Q: What surface does this nanobody cover on its target, a 3D domain-containing protein from Verrucomicrobiota?

The target is MKLRVARLVTCATLSILFVGCAGRSLPEYEDPLPRSQFMVVRTTAYTHTESDHRPYRNSSAAGTTLDSGPVRSAAADWARWPAGTIFLILATGRLYQVDDYGWALSGRNTIDLYCPSSAEMNDWGVRRVTIQILKWGDPWKSYRILRPRREYAHVRRMLDEIHNFY

The starting nanobody is QVQLQESGGGLVQAGGSLRLSCAASGSTFKIAAMGWYRQAPGKLRELVAAITNKGFAYYADSVKGRFTISRDNAKNTVYLQMNSLKAEDTAVYYCNAVISADDEEKNYWGQGTQVTVSS

A: It covers a patch of strands, including target F38, I86, L88, L95 and L134, and neighboring loops bearing Q37, P70, V71 and L90. Numbering runs sequentially along each chain, without an antibody scheme. All structures and mutation effects here come from computed predictions of the interface, not from measurements.

Q: Binder F56 in CDR2 rests against target P70 and R94, while K106 in CDR3 grazes target F38. What do F56Q and K106V do?

A: The predicted effect is strongly negative. No reliable binding pose emerges. Losing the aromatic ring against proline is a plausible cause, but the two mutations cannot be separated.

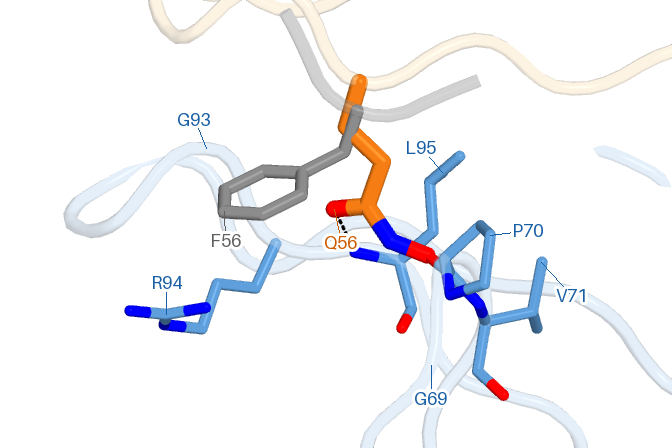
F56Q beside target P70, R94 and L95, with the old side chain gray, the new one orange and target residues blue. Dashes in these pictures mark polar contacts in a single prediction; some don't hold up in repeat predictions, and the text doesn't count them.

Q: In CDR3, E105 lies against target F38, L90 and T130, and N107 touches F38 and hydrogen-bonds to target Q37 and Q132. What about E105G with N107D?

A: The pair is predicted to be very helpful, and this becomes the working design. G105 only skims the old partners, while D107 keeps Q37 and F38 but loses the Q132 bond. Removing a charge from a greasy patch may explain the gain, though neither mutation is isolated.

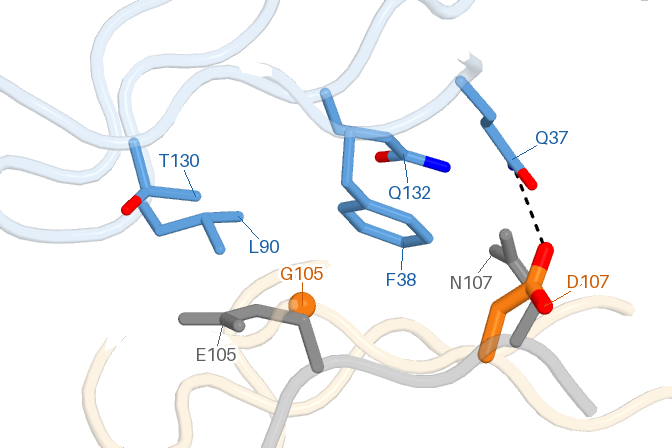
E105G and N107D near target Q37, F38, L90 and Q132.

Q: Binder A33 in CDR1 just reaches target L88, and Y58 in CDR2 leans on target V71 and I86. How does A33Y with Y58F fare?

A: It is predicted to be very harmful, leaving the nanobody without a dependable placement. Tyrosine may be too large at 33, or the hydroxyl at 58 may matter.

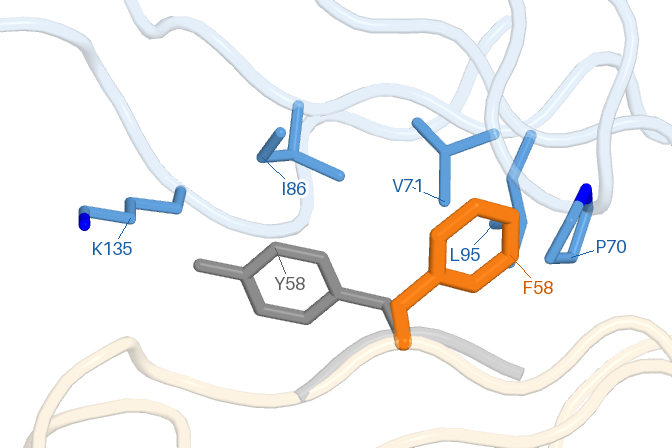
Y58F laid onto the earlier pose, near target V71 and I86.

Q: D103 in CDR3 brushes target V40 and T130. Does D103R change anything?

A: The mutation is predicted to be harmless, with no real gain, so the working design keeps D103. R103 hydrogen-bonds to T130 through its own backbone. Tolerance of a reversed charge suggests that this side chain contributes little.

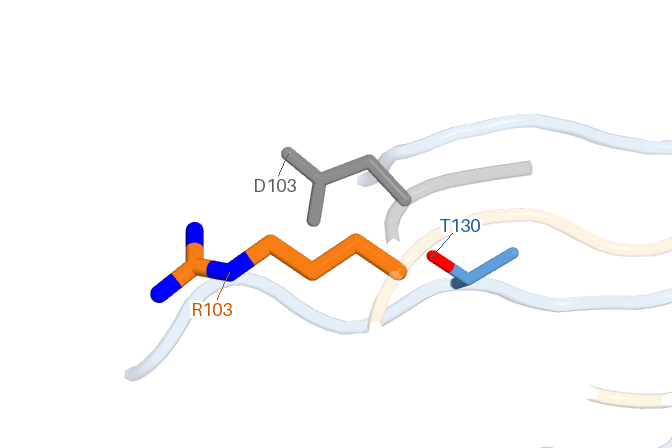
D103R beside target T130.

Q: And D103L at that same spot, together with A50G, where the CDR2 alanine lightly touches target L134?

A: Here the predicted effect is strongly negative. L103 also makes the backbone bond to T130, and G50 has no consistent contact. Binder Y58 trades target V71 and I86 for L95 and L134, and binder A32 meets target L90. Perhaps losing the methyl group at 50 lets CDR2 settle differently, although the leucine may contribute.

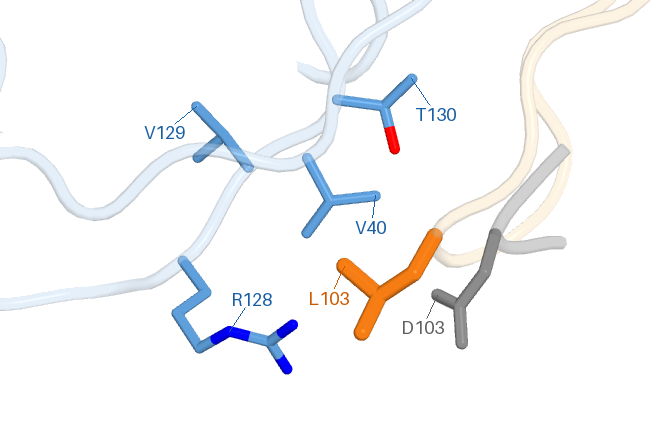
D103L near target V40, R128 and T130.

Q: What if F56V replaces the ring on target P70 and R94, and D103K replaces the aspartate near target V40 and T130?

A: That design is predicted to suffer considerable harm. V56 retains P70 but loses R94, and K103 only grazes T130. Since arginine is tolerated at 103, the smaller side chain at 56 is the likelier cause.

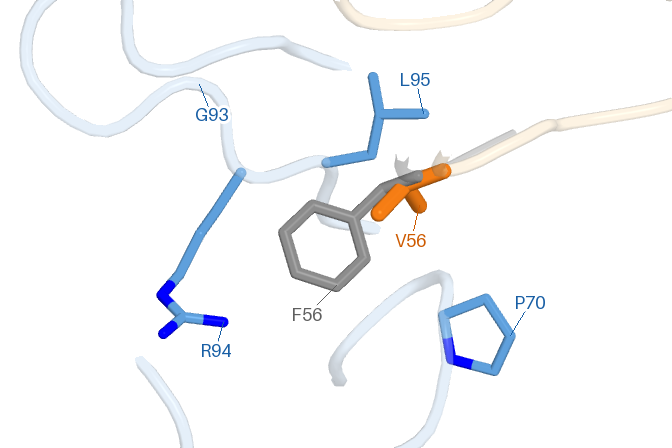
F56V beside target P70, G93, R94 and L95.

Q: Binder D107 hydrogen-bonds to target Q37 and sits against F38. What does D107H do alone?

A: Its predicted effect is strongly negative. Histidine presses on Q37 and hydrogen-bonds to target Q37, Q132 and the I133 backbone, but both it and binder V98 lose their packing with F38. The added bonds may not repay that lost hydrophobic contact.

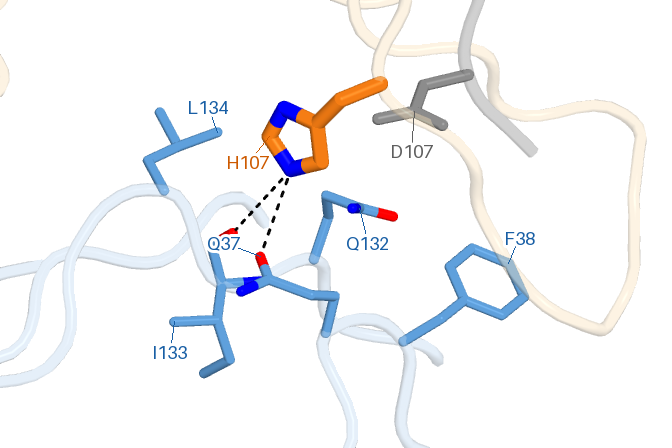
D107H among target Q37, F38, Q132 and I133.

Q: Binder G105 skims target F38, L90 and T130, and K106 skims F38. How do G105F and K106V turn out?

A: Together they are predicted to be very harmful. F105 nestles against all three residues, while V106 makes no stable contact, so the contacts do not explain the loss. The ring might strain the loop, or the fault may lie with K106V, which also accompanies F56Q.

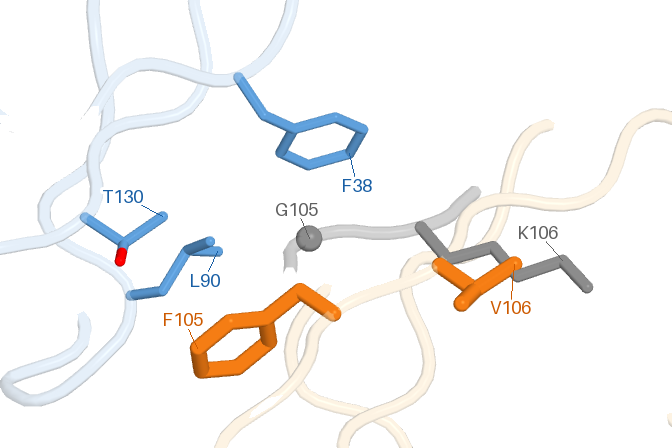
G105F and K106V near target F38, L90 and T130.

Q: In CDR2, T52 fits against target L88, G93 and L95 and hydrogen-bonds to the G93 backbone. Binder A57 brushes target P70, V71 and L95. What follows from T52R with A57R?

A: A large negative effect is predicted, with no trustworthy pose. Arginine is probably too long and too charged for threonine's niche between leucines, though A57R could share the blame.

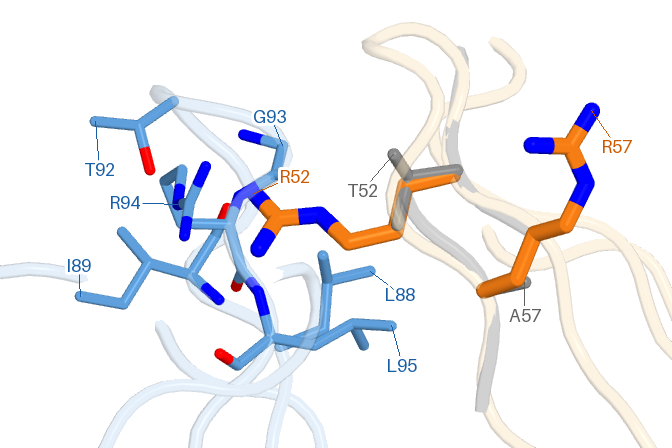
T52R and A57R laid onto the earlier pose, near target L88, G93 and L95.

Q: Y58N changes the ring on target V71 and I86, and D107N restores the starting residue beside target Q37 and F38. What is the result?

A: The combination is predicted to be very harmful, and its placement is uncertain. Asparagine at 58 would cover less hydrophobic surface, and the reversal at 107 may undo part of the earlier gain.

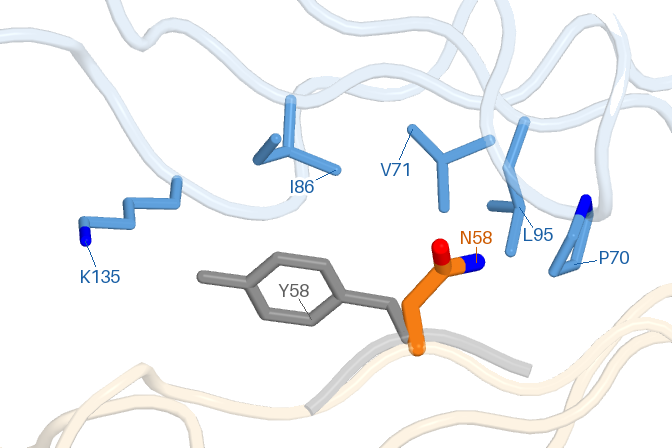
Y58N laid onto the earlier pose, near target V71, I86 and L95.

Q: What about F56R with A57S, where the phenylalanine meets target P70 and R94 and the alanine grazes P70, V71 and L95?

A: The predicted effect is sharply negative. No convincing complex forms in the prediction. An arginine near target R94 could be repelled, though the serine's share is unknown.

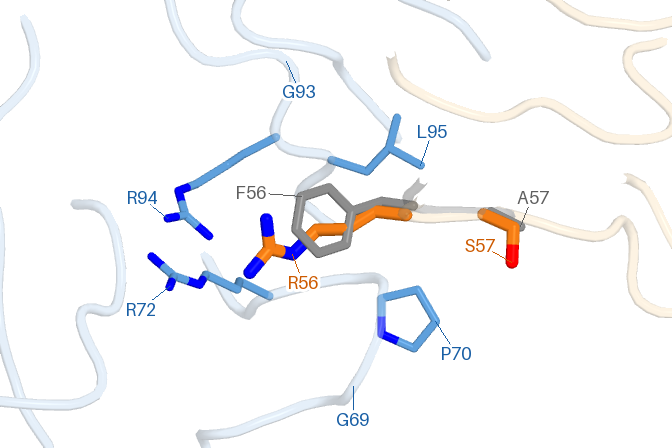
F56R and A57S near target P70, R72 and R94.

Q: Suppose that same alanine changes by A57T, along with S100T in CDR3, where serine lies against target L90?

A: These are predicted to be harmless but no real help, so neither is kept. T57 makes the same light contacts as alanine, and T100 eases away from L90. Both sites seem to accept a modest increase in size.

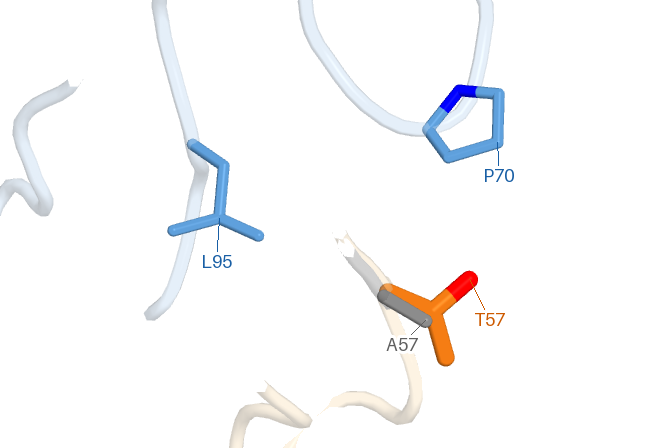
A57T beside target P70 and L95.

Q: Binder G105 has only glancing contact with target F38, L90 and T130. What does G105P bring?

A: The predicted effect is positive, and P105 joins D107 in the working design. Proline settles against F38 and L90. Its compact ring probably supplies hydrophobic contact without glutamate's charge or phenylalanine's bulk, and it may also stiffen CDR3.

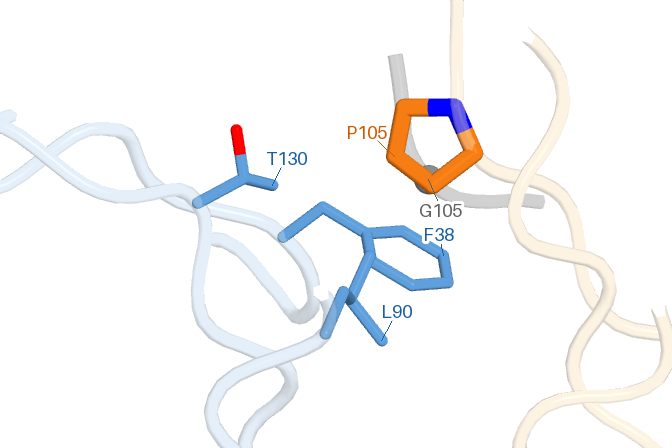
G105P beside target F38, L90 and T130.

Q: V98 in CDR3 contacts target F38 and Q132, and T52 holds its bond to target G93 between L88 and L95. How does T52K with V98G do?

A: It is predicted to be very harmful, yielding no reliable pose. Lysine may fit the threonine site poorly, or glycine may leave a gap at 98.

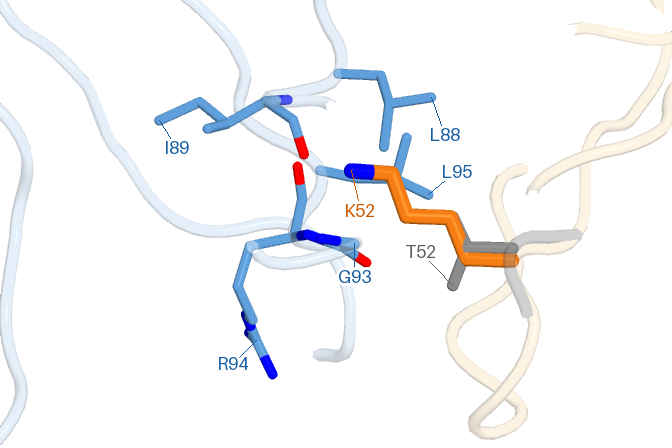
T52K laid onto the earlier pose, near target L88, G93 and L95.

Q: And V98W, by target F38 and Q132, paired with F56L, by target P70 and R94?

A: A strongly negative effect is predicted, and the binding arrangement is unresolved. Tryptophan could crowd the interface, while leucine lacks the flat face of phenylalanine. Either might be responsible.

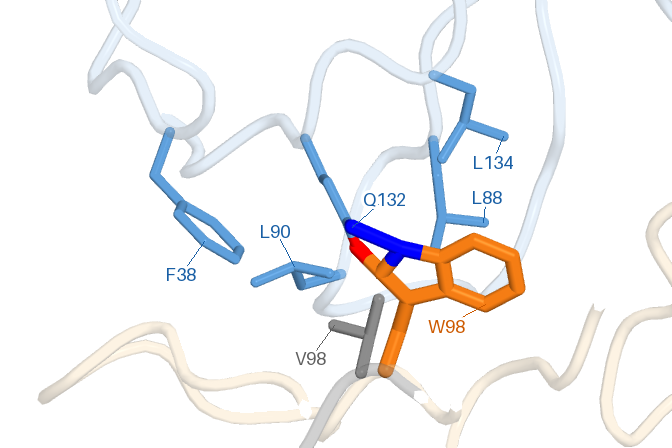
V98W among target F38, L88, Q132 and L134.

Q: Binder A33 scarcely reaches target L88, while V98 rests on target F38 and Q132. What happens with A33V and V98G?

A: This pair is predicted to be helpful, and both enter the working design. V33 fits against target L88 and L134, while G98 just brushes Q132. Added bulk at 33 may complement the room opened at 98, though neither earns separate credit. Glycine being acceptable here also casts more suspicion on T52K in the earlier pairing.

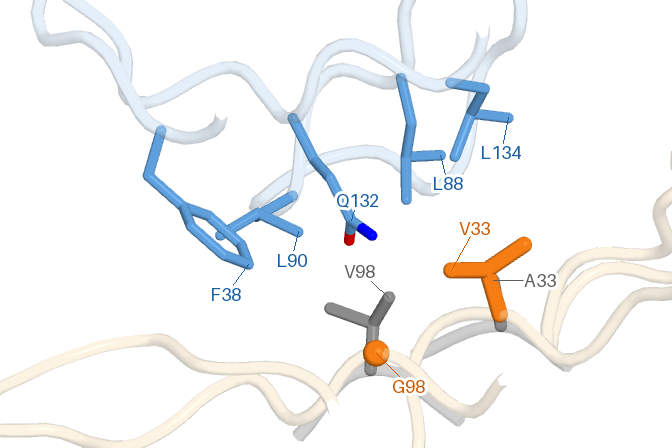
A33V and V98G near target F38, L88, Q132 and L134.

Q: Binder T52 still touches target L88, G93 and L95 and bonds to the G93 backbone. What about T52F alone?

A: It is predicted to be very harmful. With no dependable pose, new contacts cannot be assigned. Phenylalanine, like arginine and lysine, is much larger than threonine and lacks its hydroxyl, suggesting that this site needs a close fit more than extra hydrophobic surface.

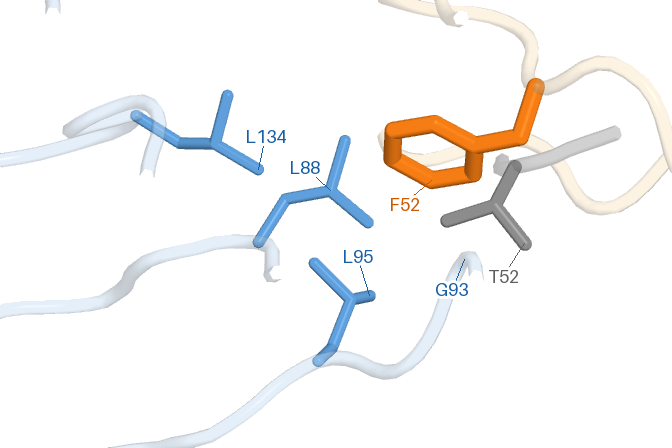
T52F near target L88, G93, L95 and L134.

Q: Binder F56 now lies against target P70, R94 and L95. What does F56N do?

A: The predicted effect is negative. N56 keeps only P70, and binder T52 loses its packing with target L88 and G93 along with its hydrogen bond. The ring therefore seems both to cover its own patch and to hold the rest of CDR2 in place.

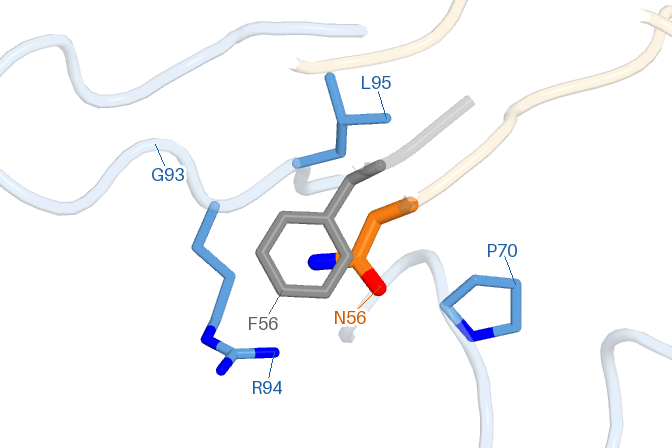
F56N beside target P70, G93, R94 and L95.

Q: Which design comes out best overall?

A: The working design carrying A33V, V98G, E105P and N107D. Their combined predicted effect relative to the start is strongly positive, and the interface is modelled with confidence.

Its sequence is QVQLQESGGGLVQAGGSLRLSCAASGSTFKIAVMGWYRQAPGKLRELVAAITNKGFAYYADSVKGRFTISRDNAKNTVYLQMNSLKAEDTAVYYCNAGISADDEPKDYWGQGTQVTVSS

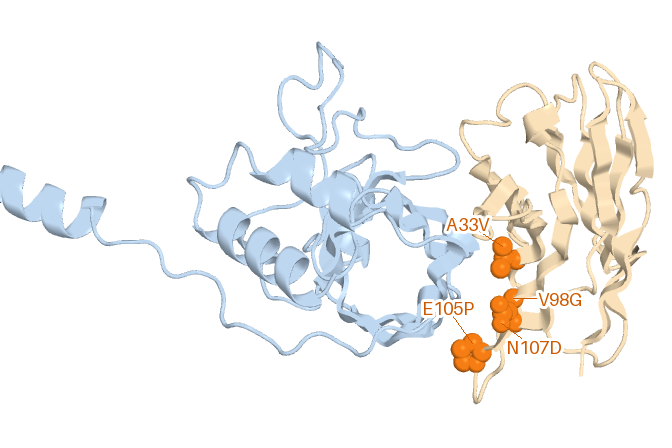
The whole final complex, with the target pale blue, the binder pale orange and side chains that differ from the start as orange spheres.

Q: So what does this target want from a binder?

A: The predictions favor close hydrophobic packing, secured by hydrogen bonds. In CDR2, that means a small, hydroxyl-bearing T52 at the target G93 backbone, an aromatic F56 over target P70, R94 and L95, and probably the Y58 ring on target V71 and I86. Binder K54 also meets G93, while framework Y37 and L47 hold target L134, though no mutation probes these three.

Elsewhere they favor compact side chains: proline at 105 against target F38 and L90, valine at 33 against target L88 and L134 when paired with glycine at 98, and aspartate at 107 bonded to target Q37.

They disfavor bulk at 52, loss of the ring at 56 and histidine at 107. Large aromatics at 33, 98 or 105, along with A50G and K106V, are suspect, but only from paired mutations. Extra contacts alone are no guide, since the predictions favor additions that leave the existing CDR2 fit and coverage of target F38 intact.